Interviewer: The starting design is an 86-residue minibinder against the HTH-type transcriptional repressor YtrA from Planctomycetia.

Target: MQLQIDPNDGIPIYEQLIRQVKYAVAEGVLVPGQVIPSVREMAKLIAVNPNTVQRAYLQLQDETVLEALRGRGMAVCQNARLRCVSDRQQMVAERMDAVVDEGVRSGLAADPLREMFENSLRNATQKSEGQS

Starting design: SEYTEEEVVAQADMALDSIEVYEDLDPEKVEEVKERLERILERADNGEVTESDRAFLKVARKIFADPNKTREEKLEEIVKFLKENQ

How does it sit?

Designer: Every structure and outcome here is a computer prediction, not a measurement. The binder's first helix lies across the target, with Met14 nestled among target Tyr57, Leu58, Gln61, Ala68 and Met74, and Val21 against target Val39 and Pro50. From the third helix, Arg61 hydrogen-bonds to target Gln61 and forms a salt bridge with Asp62.

Interviewer: Binder Lys74, in the fourth helix, only grazes target Asn51 and Gln54. Is K74Q a good or bad idea for binding?

Designer: A bad idea; predicted binding drops. The mutant has no reliable placement on the target, and such faint contacts don't explain why.

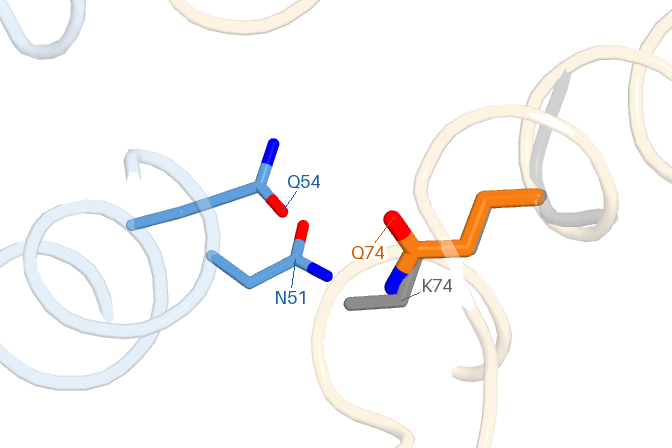
K74Q laid onto the earlier pose, with the old side chain gray, the new one orange, and target Asn51 and Gln54 blue. Here and below, any dashes link polar atoms that lie close in one sampled model; the text follows the consensus of the predictions, so the two can differ.

Interviewer: Binder Asp17, in the first helix, rests against target Ser38 and hydrogen-bonds to the Val39 backbone. Should I prioritize D17S?

Designer: No particular reason to; computed binding is about the same. The shorter serine gives up those contacts and just brushes target Met74, so aspartate seems dispensable here. The starting design remains the incumbent.

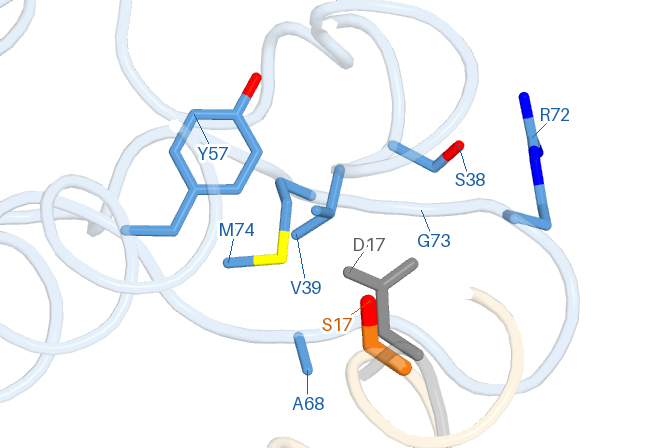
D17S with nearby target residues, including Ser38, Val39 and Met74.

Interviewer: In the binder's first helix, Glu20 skims target Arg40 and Gly71, and Tyr22 hydrogen-bonds to target Gln54. Is binding enhanced by E20K and Y22W, together with K74R near target Asn51?

Designer: No, it is predicted to diminish, and no convincing pose emerges. Lysine might repel target Arg40, and tryptophan lacks tyrosine's hydroxyl, but the substitutions can't be judged separately.

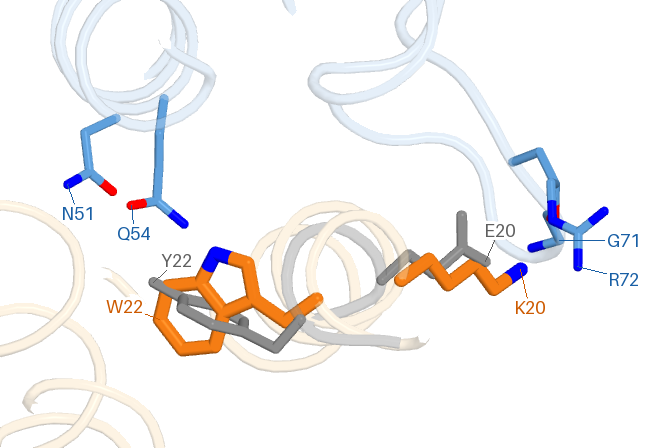
E20K and Y22W overlaid on the earlier pose, with target Asn51, Gln54, Gly71 and Arg72.

Interviewer: Binder Val21 sits against target Val39 and Pro50, while Arg71 and Lys74, in the fourth helix, lightly touch target Asn51. Does a mutant with V21Y, R71H and K74Y lose affinity?

Designer: Yes, modelled affinity is lost, and the binder's position becomes uncertain. Tyrosine may be too big for valine's niche, though either other substitution could be responsible.

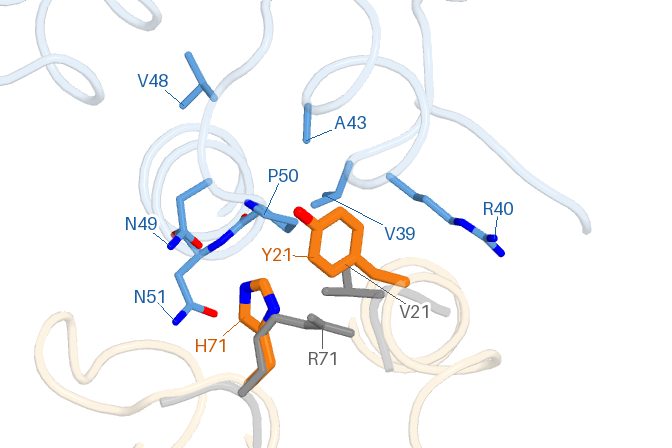
V21Y and R71H placed on the earlier pose, near target Val39, Arg40, Pro50 and Asn51.

Interviewer: Binder Met14 fills the patch around target Tyr57, Leu58 and Met74. Would M14K be worth keeping?

Designer: No, predicted binding declines, with no dependable docking arrangement. Lysine has similar reach, but its charge is probably costly to bury on this largely nonpolar surface.

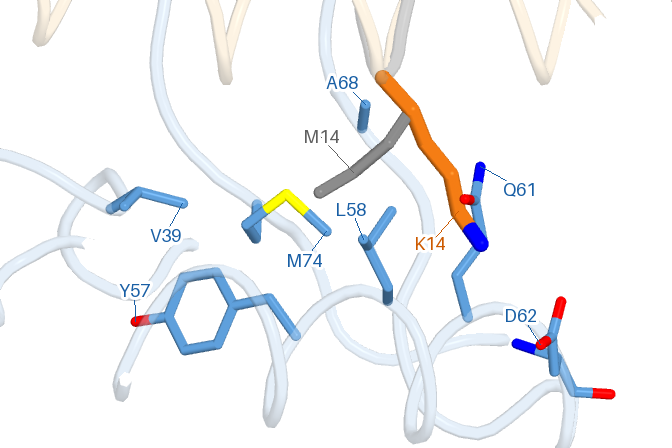
M14K superimposed on the earlier pose, among target Tyr57, Leu58, Gln61, Ala68 and Met74.

Interviewer: Binder Ala10, in the first helix, hydrogen-bonds through its backbone to target Gln61. Is the A10G mutant a poorer binder than the incumbent?

Designer: No, it is predicted to be about equivalent. Glycine keeps the bond, which needs no side chain, so alanine's methyl group apparently adds little.

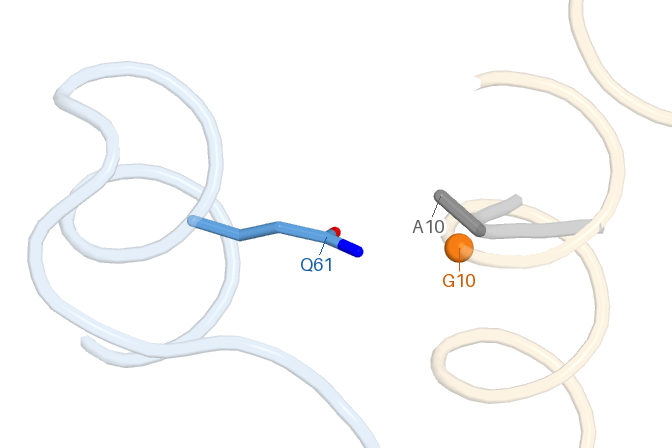
A10G beside target Gln61.

Interviewer: And A10P, at that same contact with target Gln61: good idea or bad?

Designer: Neither, really; computed binding holds steady. The backbone bond survives again. Proline often disrupts helices but seems tolerated here. The incumbent keeps alanine.

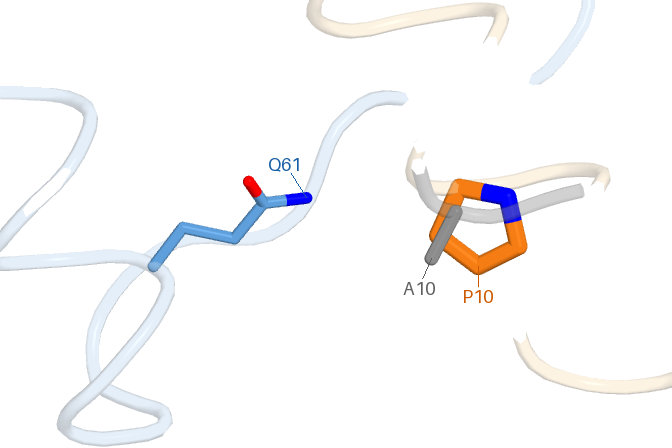
A10P beside target Gln61.

Interviewer: Binder Ala65, in the third helix, just reaches target Leu58. Does A65H deserve priority?

Designer: No, expected binding falls. The mutant can't be placed with confidence; perhaps a histidine ring crowds a space that suits a methyl group.

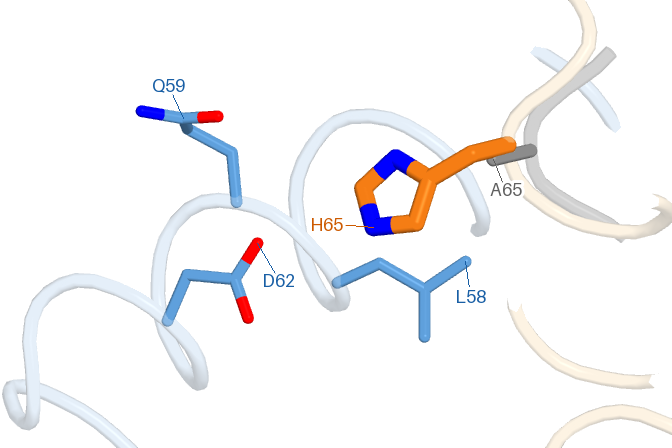
A65H with target Leu58, Gln59 and Asp62.

Interviewer: Binder Ser18, in the first helix, makes glancing contact with target Gln54. Is binding enhanced by S18I?

Designer: Yes, predicted binding is greatly enhanced. Isoleucine presses against target Gln54 and Leu58, probably filling a space that small, polar serine leaves open. Binder Glu20 also gains a salt bridge to target Arg40, although binder Phe64 loses its packing against Gln54. This mutant becomes the incumbent.

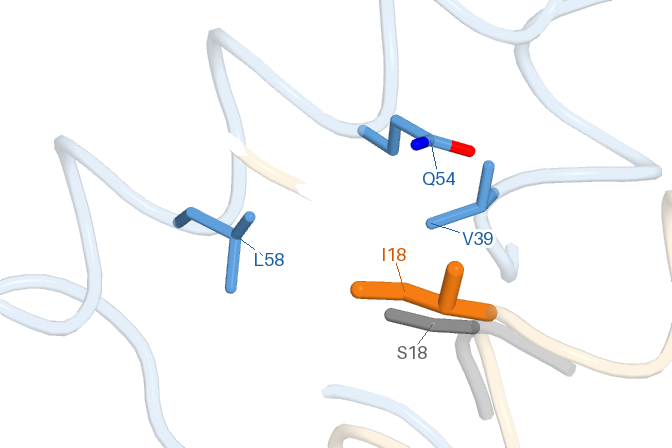
S18I with target Val39, Gln54 and Leu58.

Interviewer: Binder Asp17 now touches target Met74 as well as Ser38, and still bonds to the Val39 backbone. Does D17N cost affinity?

Designer: No, it gains predicted affinity. Asparagine retains the hydrogen bond and the Met74 contact, while binder Glu20 trades its salt bridge with target Arg40 for packing. A neutral amide may be easier to bury than a charged carboxylate. D17N joins S18I in the incumbent.

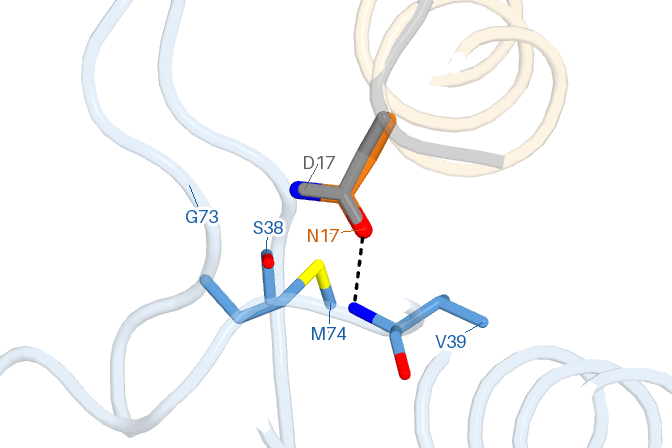
D17N among target Ser38, Val39, Gly73 and Met74.

Interviewer: Lys69, in a binder loop, hydrogen-bonds through its backbone to target Asn51. Would K69L be worth adopting?

Designer: Not especially; modelled binding barely changes. Leucine only grazes Asn51, suggesting that the lost bond contributes little. Lysine stays.

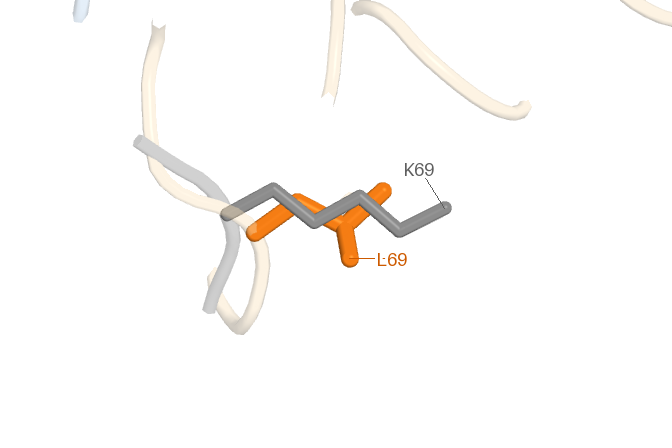
K69L, with no target residue close enough to be drawn.

Interviewer: In the incumbent, Met14 lies against target Gln61, Ala68 and Met74. Does M14E make a poorer binder?

Designer: Yes, a far poorer one in the prediction, without a trustworthy pose. Since both charges do badly here, the site likely needs a nonpolar side chain.

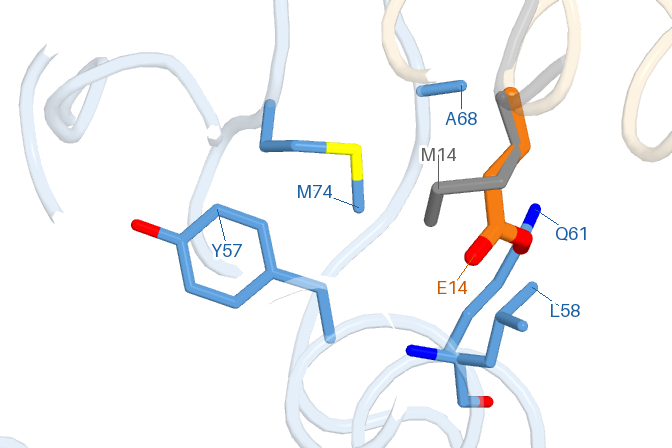
M14E with target Tyr57, Leu58, Gln61, Ala68 and Met74.

Interviewer: Binder Val79, in the fourth helix, has no lasting contact with the target. Is V79M a good idea or a bad one?

Designer: Neither; predicted binding stays level. Methionine makes no steady contact either, which probably explains the indifference. Valine remains.

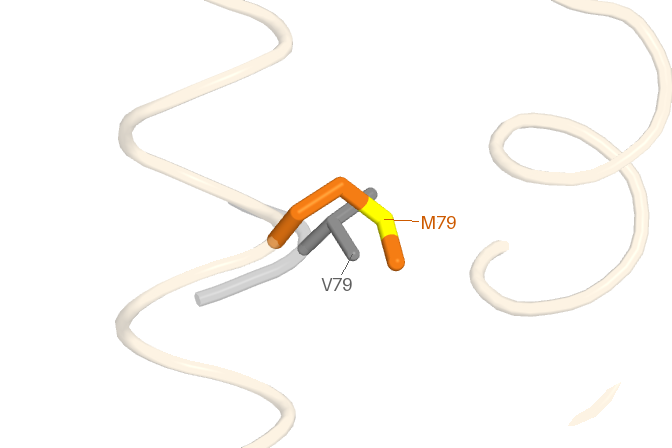
V79M, with no target residue near enough to show.

Interviewer: In the binder's second helix, Leu41 brushes target Arg70 and Asp45 forms a salt bridge with it. Binder Pro67, in a loop, leans on target Arg55. Should I prioritize L41Q, D45Q and P67W together?

Designer: No, computed binding falls sharply. Gln41 lies against target Arg70 and Trp67 against target Thr52 and Arg55, but the salt bridge goes, as does some packing by binder Asn17 and Glu20. The combination may unsettle the first helix's fit, though no single substitution can be blamed.

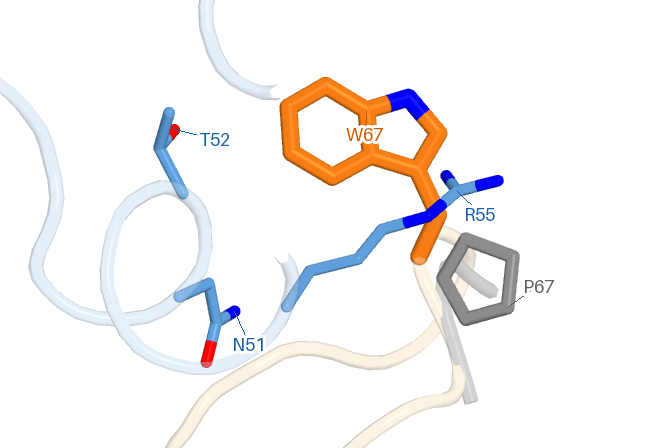
P67W with target Asn51, Thr52 and Arg55.

Interviewer: Binder Val9, in the first helix, skims target Arg70, Asp45 pairs with that arginine, and Ile18 meets target Gln54 and Leu58. Do V9L, I18R and D45Q together enhance binding?

Designer: No, predicted binding is greatly diminished, and the pose is unresolved. Putting a long, charged arginine into isoleucine's snug site is a plausible cause, but this mutant doesn't isolate it.

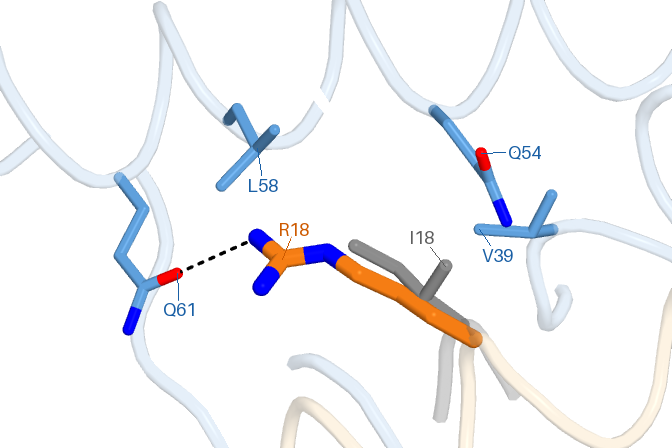
I18R with target Val39, Gln54, Leu58 and Gln61.

Interviewer: What about D45Q alone, at the salt bridge to target Arg70? Does it lose affinity?

Designer: No, modelled affinity is roughly preserved. Glutamine has no steady target contact, so the bridge appears expendable. The large losses in both combinations therefore probably involve their other substitutions. The incumbent retains Asp45.

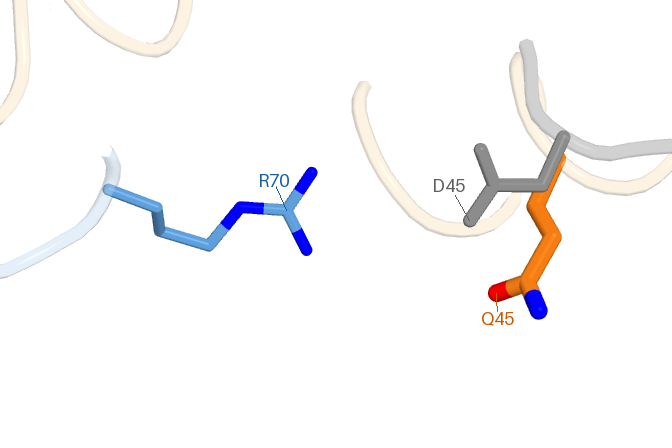
D45Q with target Arg70.

Interviewer: Binder Asp13, in the first helix, now lies along target Ala68, Leu69 and Arg70. Binder Arg71 grazes target Asn49, Pro50 and Asn51, and Asn85, in the binder's tail, has no steady contact. Would D13L, R71L and N85F be worth keeping?

Designer: Yes, predicted binding improves, and all are carried forward. Leu13 keeps the same neighbours, Leu71 settles against target Pro50 and Asn51, and Phe85 makes no stable contact. Binder Glu20 shifts from target Arg40 to a salt bridge with Arg72, while binder Asp24 pairs with Arg40. The leucines may offer better nonpolar packing, but the credit belongs to the set.

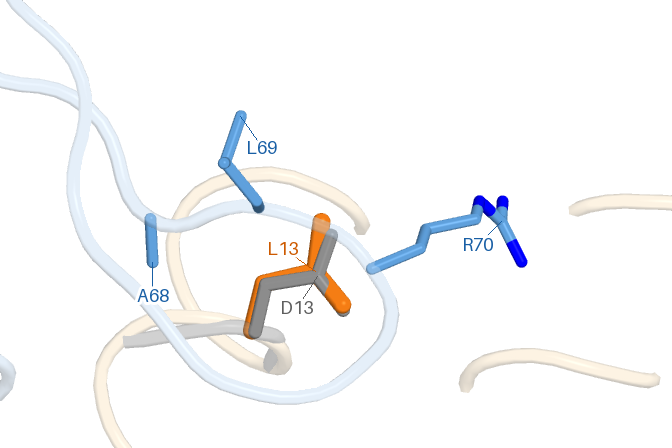
D13L alongside target Ala68, Leu69 and Arg70.

Interviewer: Which design comes out best overall?

Designer: The one carrying D13L, D17N, S18I, R71L and N85F. It is predicted to bind far better than the start, with a confidently modelled interface.

Final design: SEYTEEEVVAQALMALNIIEVYEDLDPEKVEEVKERLERILERADNGEVTESDRAFLKVARKIFADPNKTLEEKLEEIVKFLKEFQ

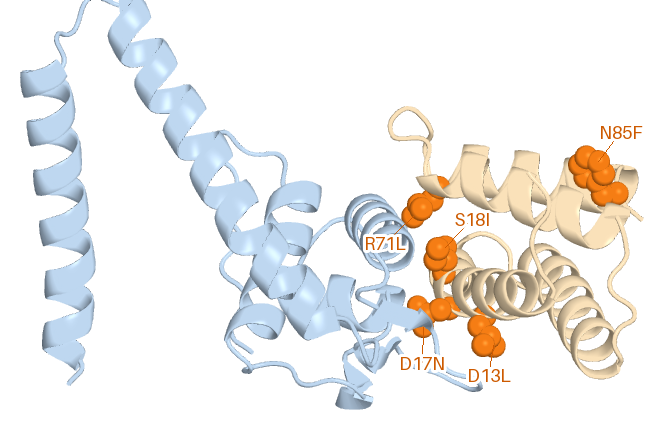
The whole final complex, with the target pale blue, the binder pale orange, and side chains that differ from the start as orange spheres.

Interviewer: So what does this target want from a binder?

Designer: The predictions favor an interface carried by the binder's first helix, with a nonpolar centre: methionine at 14 against target Met74 and Gln61, and isoleucine at 18 against target Gln54 and Leu58. At 17 they favor a neutral amide that can hydrogen-bond to the target's Val39 backbone. Leucines at 13 and 71 are favored as part of a set with Phe85.

Binder Val21, Tyr22 and Arg61 make supporting contacts in both the starting and final designs, and acidic residues at 20 and 24 meet target arginines, though none of these is tested alone. Positions 10, 45, 69 and 79 tolerate the single substitutions tried, without predicted gain.

The predictions argue against either charge at 14, histidine at 65 and glutamine at 74. More tentatively, because the evidence comes from combinations, they disfavor arginine at 18 and large aromatic rings at 21 and 67.